The binder covered a largely acidic surface on a bacterial DUF2442 domain-containing protein, where exposed loops lay beside short stretches of strand and helix. Every binding effect described here is a prediction, with structures and outcomes alike computed rather than measured.

Target sequence: MNHAPQIRKAEITGPFQTTIEWSTGETFVTDLRSTIGPKREGDPFVALHDPAIFAQAQSDDWGDGLSWPGGLDLGADLLYSLGRQQAGLPTREDFAAWMERNQLSLSLAAQAIGMTRRMIAYYKSGARPIPKTVWLACIGYESLQHEAA

Starting minibinder, 74 residues: MAERRAREATRAVLEAIRASGGEILRETGTAELRRRGDEVWLFITSEVEYRMPGEEVPRSIRVRRRRRIPEDER

Co-folded model of the target and the binder:
């Protein structure tokens, strides 16, 4: 079952910077510069280079994303992955890529890092945030595979 | 009506990108029903992946509309 995190609270805390409390209990300071891109006339994101407009971000009752006047919207899934990435934490995309590059099924990944198949499914789908300790185990698995070769 | 308004908003975004010399790489659309208590809501989402001149990495923008569905229309 897929479970996407929801925004519980969002604040603008600097230029191109948000601070978001998530339904997972995590709080991330997240820089949006890579998403917004360089200032370019006609670009859909160009208005967000104005700090007054950027500061008008709002989340809705569903916690699905941030919206700005004029209809620009950034989804919660993008914001959450970016927040995890910038905090140095694994994303569900990192975990799925780890499984793919190592040719691991749910069952094989469970065996590889000593967890249940159910927990592997949760991490892959995003239903549970991936703990740093689990990610270190994934890296450790690859290191051991490399040594055994 | 909600679908038409979502298409119109998406078209405006596509026109702005093209007018600025950008390239549309992919447009995807989804519709989904969500329940909150005894309410049913329709969410219509369009996502446009695009690349502006001189940029290597594509960017995405999302256009979303939502509408509550009265019980007598289900």

At the start, binder I17, Y50 and I61 packed against the target loop carrying P44 and F45, while binder R34, R36, W41 and F43 gathered around target W62. Arginines on the binder's third strand paired with target D43, D60, D64 and D73. All replacements were in the binder, and each variant was built on and compared with the baseline, the best design up to that point.

## Variant 1

With R36->E + M52->R, computed binding went down. Binder R36, on the first strand, had packed against target W62, and loop residue M52 against target R40. The variant could not be placed reliably, so its contacts were unknown. Repulsion was a plausible cause, since glutamate brought negative charge toward an acidic loop and arginine brought positive charge toward another arginine.

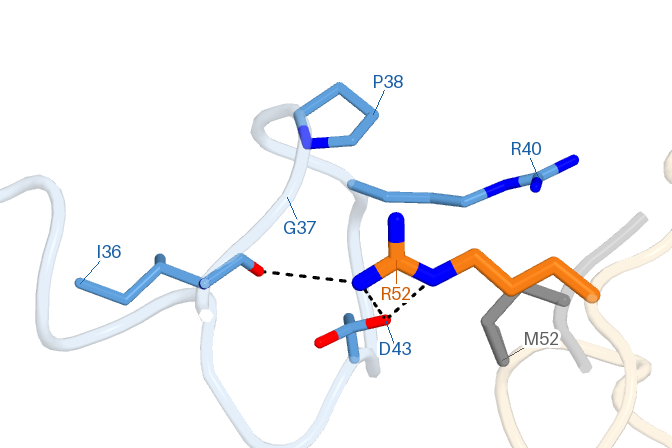
M52->R near target P38, R40 and D43, with the old side chain gray, the new one orange and target residues blue. Dashes in these pictures mark polar contacts in a single prediction; only those that persist from model to model count as bonds in the text.

## Variant 2

A16->S + Y50->F came out ahead in the prediction. In the first helix, A16 had only grazed target G42, whereas serine hydrogen-bonded to its backbone. On the second strand, F50 kept the tyrosine's packing against target P44 and F45, nonpolar neighbors that may have suited a ring without a hydroxyl. Binder R59 also gained contact with target T35, while binder E55 lost its salt bridge to target R40. Neither replacement could be credited alone, and both entered the baseline.

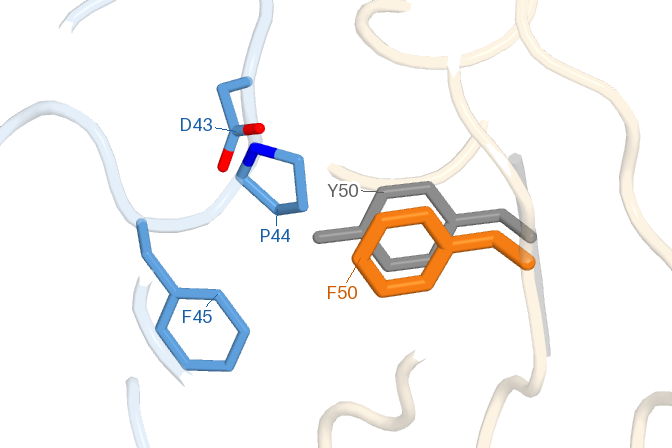
Y50->F beside target D43, P44 and F45.

## Variant 3

Predicted affinity was far lower for R59->E + V63->P. Binder R59 had hydrogen-bonded to the backbone of target T35 and I36 and formed a salt bridge with target D43, while V63 had hardly reached target G71. No dependable binding arrangement emerged. Glutamate could have repelled D43, and proline, lacking a backbone NH, could have disrupted the binder's third strand.

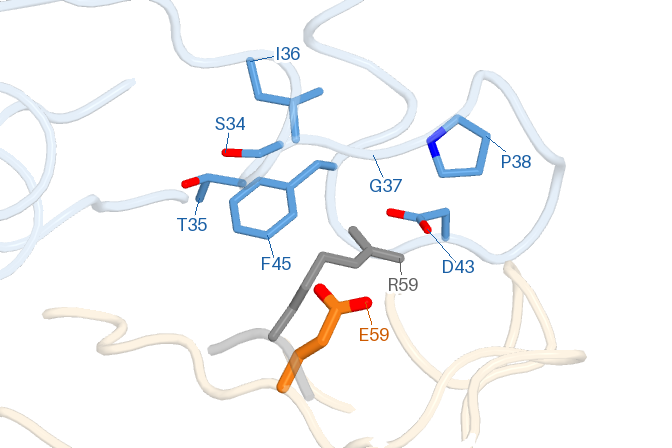
R59->E near target T35, I36 and D43, with the variant laid onto the baseline's pose.

## Variant 4

Computed binding went up with R5->N + E47->R. Helix position 5 had no lasting target contact in either form. On the second strand, E47 had also lacked one, but arginine formed a salt bridge with target D77, and binder R62 gained one with target D64. Exchanging a negative charge for a positive one near an acidic surface was the likelier explanation, though it was not tested alone. Both replacements were carried forward.

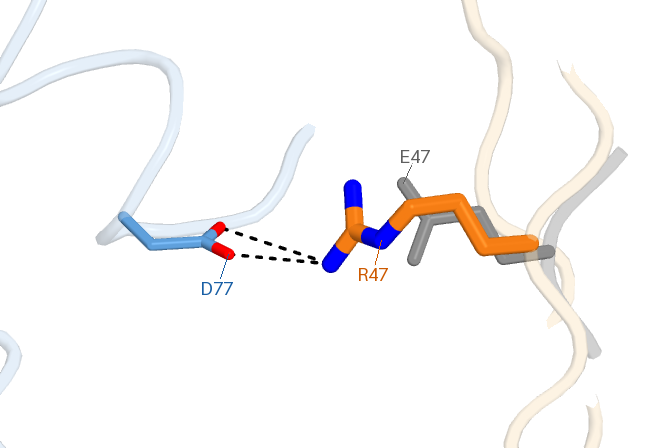
E47->R beside target D77.

## Variant 5

M1->D + R62->F was predicted to be helpful. The terminal residue stayed clear of the target. On the third strand, R62 had formed salt bridges with target D64 and D73. Phenylalanine gave these up, packed along target D73, L74, G75 and L78, and made a backbone-to-backbone hydrogen bond with D73. Binder R64 shifted its salt bridge from target D64 to D73 and packed against target G65. A ring covering this partly nonpolar patch was apparently worth more than the lost charge pairs. The variant became the baseline.

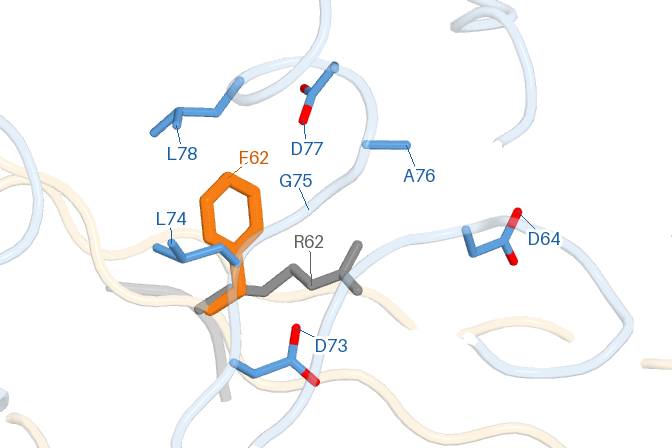
R62->F with target D64, D73, L74, G75 and L78.

## Variant 6

I61->L + F62->R came out behind in the prediction. On the third strand, leucine kept the contact with target F45 and added P44. Arginine recovered the salt bridges to target D64 and D73 but lost the packing on L74 and L78 and the backbone bond to D73. Binder R64 also stopped packing against target G65 and D73. This pointed toward the missing ring, although leucine might have contributed.

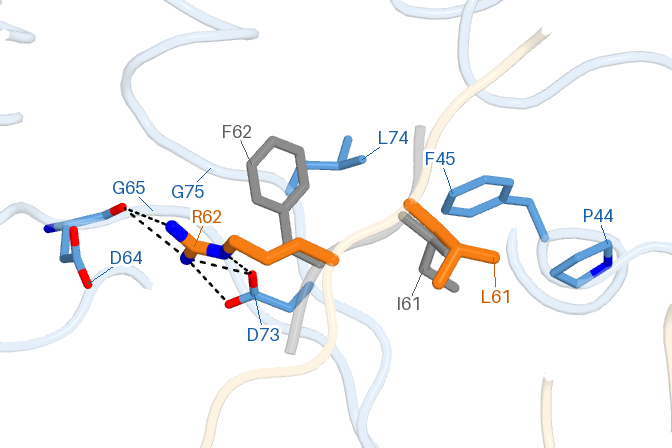
I61->L + F62->R with target P44, F45, D64, D73 and L74.

## Variant 7

F43->M + R47->K left predicted affinity about the same, and the baseline stood. On the second strand, methionine still packed against target W62, though no longer against D64. Lysine only brushed target D77, where arginine had formed a salt bridge. That bridge therefore seemed dispensable, and the earlier gain may have owed more to general charge complementarity.

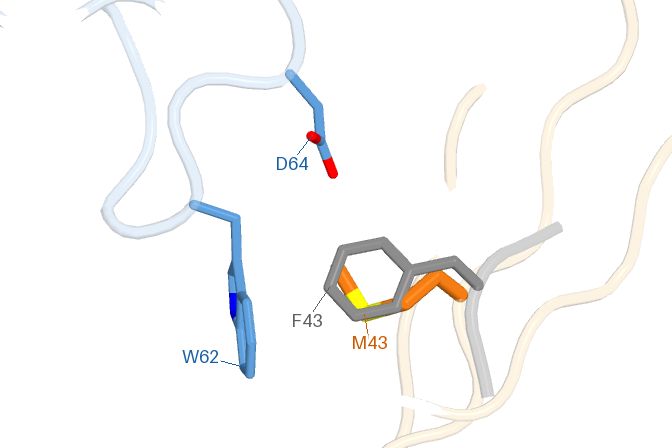
F43->M beside target W62 and D64.

## Variant 8

V40->I + D72->R was predicted to be harmless but brought no gain. Neither position 40 on the second strand nor position 72 in the terminal loop held a target contact before or after. Added positive charge apparently did little away from the interface.

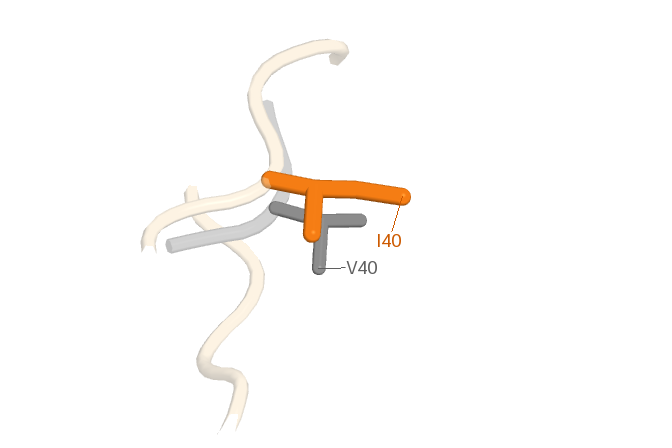
V40->I, with no target residue close enough to be drawn.

## Variant 9

Computed binding hardly moved with R35->Q + E55->D. Glutamine lost the marginal contact that R35, on the first strand, had made with target W62. In the binder's loop, E55 had sat near the like charge of target D43, whereas the shorter aspartate just grazed target P38. Easing that apparent repulsion gave no net benefit, and neither replacement was kept.

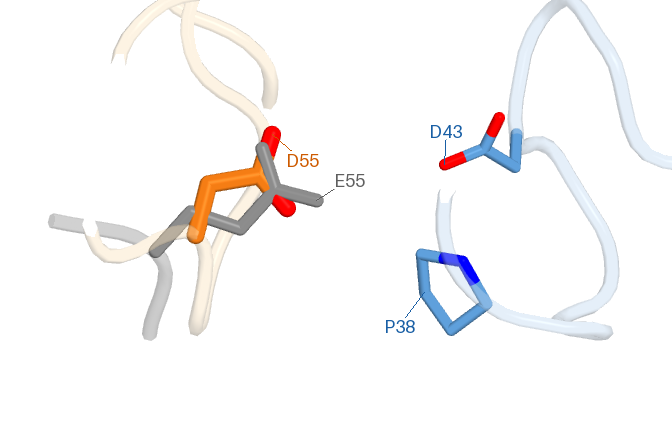
E55->D near target P38 and D43.

## Variant 10

W41->R + F62->Y drew level with the baseline in the prediction and did not displace it. Arginine packed against target W62 as the second-strand tryptophan had. Tyrosine preserved the phenylalanine's packing and backbone bond and added a hydrogen bond to target D77. The shared ring seemed to matter more than the extra hydroxyl.

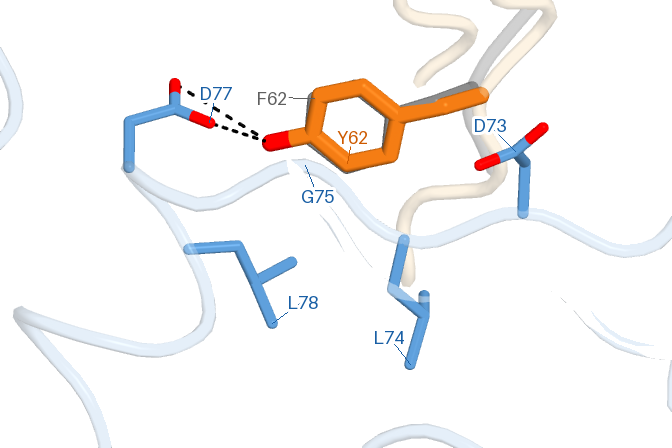
F62->Y with target D73, L74, G75, D77 and L78.

## Variant 11

For E32->M + R66->K, predicted affinity was essentially unchanged. Position 32, on the first strand, remained out of contact. On the third strand, lysine kept the arginine's salt bridge to target D60 and its packing on target W62, as suited another long, positive side chain. The baseline was retained.

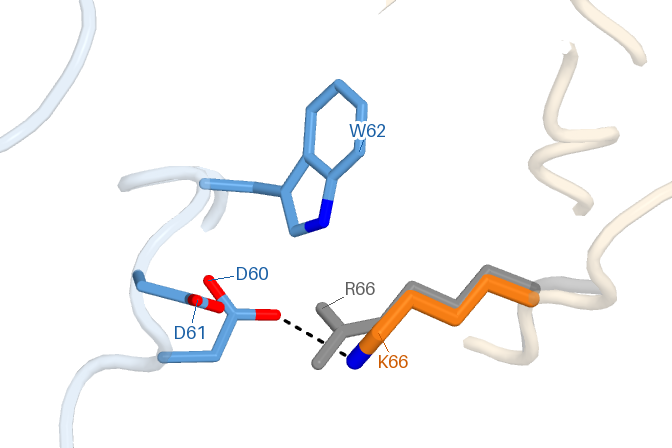
R66->K beside target D60, D61 and W62.

## Variant 12

F43->I + F62->Q sent computed binding sharply down. Isoleucine still touched target W62 but not D64, much like the methionine tolerated earlier. Glutamine hydrogen-bonded to target D73 but left L74, G75 and L78, and binder R64 lost its packing on target G65 and D73. With neither a ring nor a positive charge, glutamine was the likelier cause, though the branched isoleucine could not be excluded.

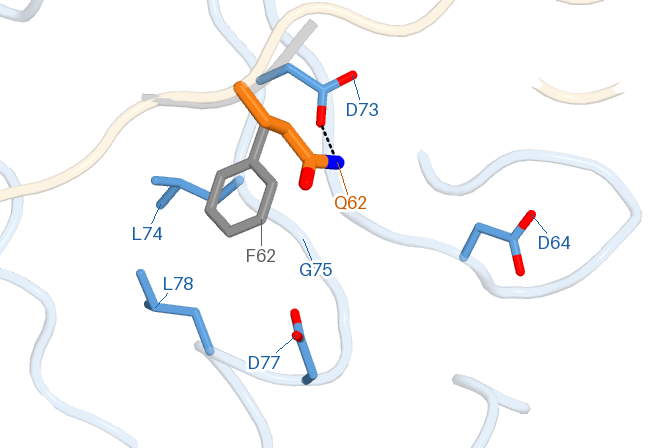
F62->Q with target D73, L74, G75 and L78.

## Variant 13

W41->L + P53->W was predicted to be neutral and was not adopted. Leucine maintained the packing against target W62, again suggesting that binder position 41 did not need a ring. In the binder's loop, proline had scarcely reached target R40, while tryptophan lay against R40, G42 and D43. The added contact brought no evident gain, perhaps because this polar loop offered little greasy surface to bury.

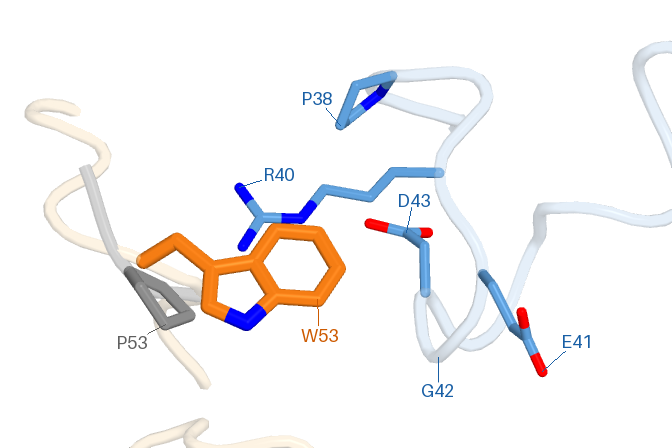
P53->W beside target R40, G42 and D43.

## Variant 14

Predicted affinity was lower with R47->E + F62->R, which restored the starting residues at both positions. Glutamate lost the salt bridge to target D77. Arginine paired with target D73 but gave up the backbone bond to it and the packing on L74 and L78. The result echoed variant 6, though the shares of the lost ring and the reversed charge could not be separated.

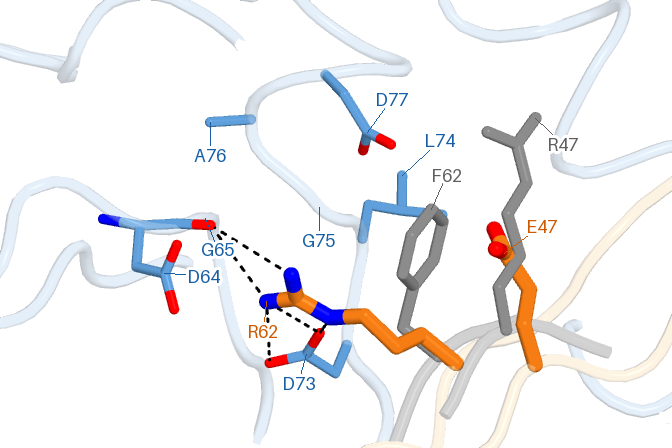
R47->E + F62->R with target D64, D73, L74, G75 and D77.

## Variant 15

R34->Q + R64->Q came out far behind in the prediction. On the first strand, R34 had packed on target W62 and paired with target D64, and glutamine did neither. On the third, R64 had bridged to target D60 and D73, whereas glutamine merely packed on target D64. Binder F62 also lost its backbone bond to target D73. Binder R65 picked up a salt bridge to D73, but this seemed a poor substitute for the charges removed from the acidic cluster.

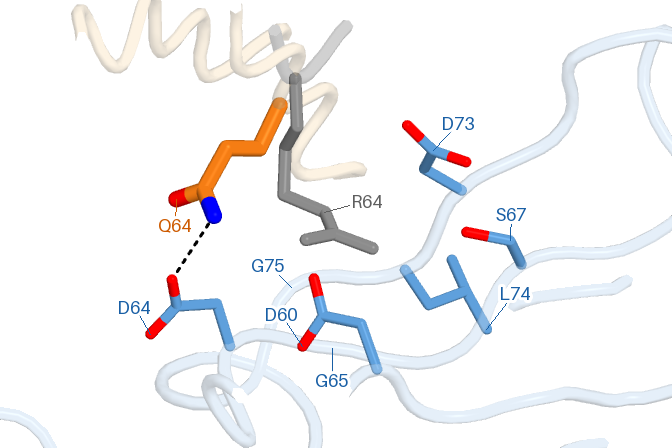
R64->Q with target D60, D64, G65 and D73.

## Variant 16

R35->Q + R66->N made no real difference to computed binding, so the baseline stayed. Position 35 again lost only a glancing contact with target W62. Asparagine at position 66 gave up both the salt bridge to target D60 and the packing on D60 and W62. These contacts were apparently expendable, perhaps because binder R64 also served D60.

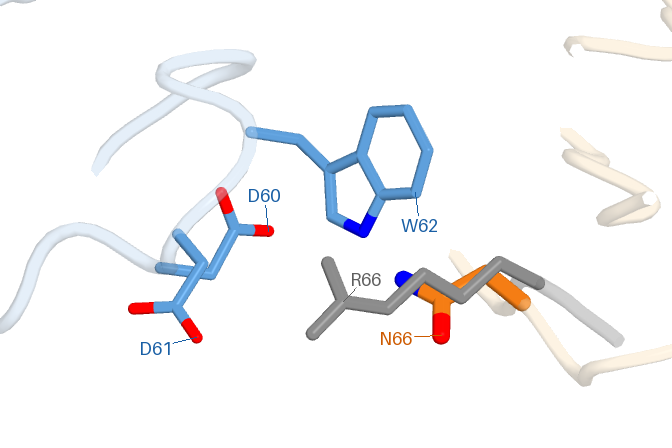
R66->N near target D60, D61 and W62.

## Variant 17

R35->I + F50->P was predicted to be very harmful. Binder R35 had made little contact with target W62, but F50 had packed against target P44 and F45. The variant had no trustworthy position on the target. Since position 35 had tolerated glutamine, suspicion fell on proline, which removed the ring and could have distorted the second strand.

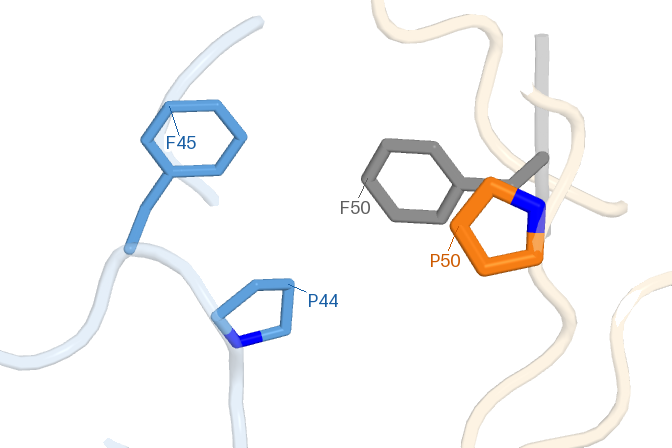
F50->P beside target P44 and F45.

## The resulting design

Variant 5 was the best overall, carrying M1->D + R5->N + A16->S + E47->R + Y50->F + R62->F. Its predicted affinity was far higher than that of the starting design, and its interface was modelled with confidence.

Final sequence: DAERNAREATRAVLESIRASGGEILRETGTAELRRRGDEVWLFITSRVEFRMPGEEVPRSIFVRRRRRIPEDER

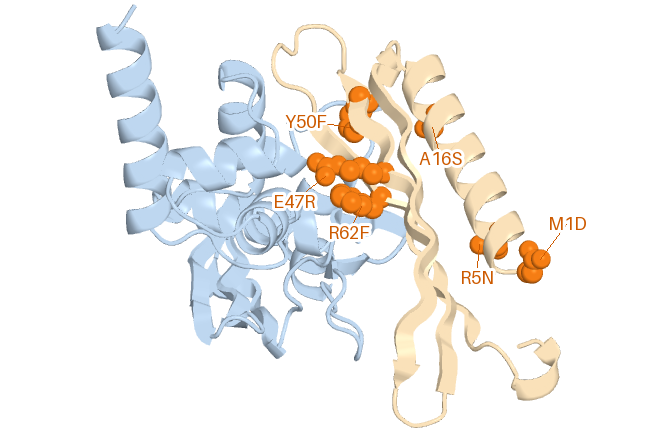
The final complex, with the target pale blue, the binder pale orange and side chains that differ from the start as orange spheres.

## What the target wanted

The predictions favored nonpolar packing supported by well-placed positive charge. Binder position 62 did best with phenylalanine or tyrosine lying along target D73 to L78. Target P44 and F45 were covered by binder F50, with I17 and I61 alongside. Around target W62, binder position 41 accepted tryptophan, leucine or arginine, and position 43 phenylalanine or methionine.

The best designs kept binder R34 and R64 against the cluster of target D60, D64 and D73, binder R36 against target D61 and W62, and binder R59 against target T35, I36 and D43. Position 47 accepted arginine or lysine. Because replacements came in pairs, these individual roles remained inferences.

The predictions argued against acidic residues at binder positions 36, 47 and 59, arginine or glutamine at 62, neutralizing R34 and R64 together, and proline within the contacting strands. Extra bulk at position 53 and the salt bridge from position 66 appeared to add little.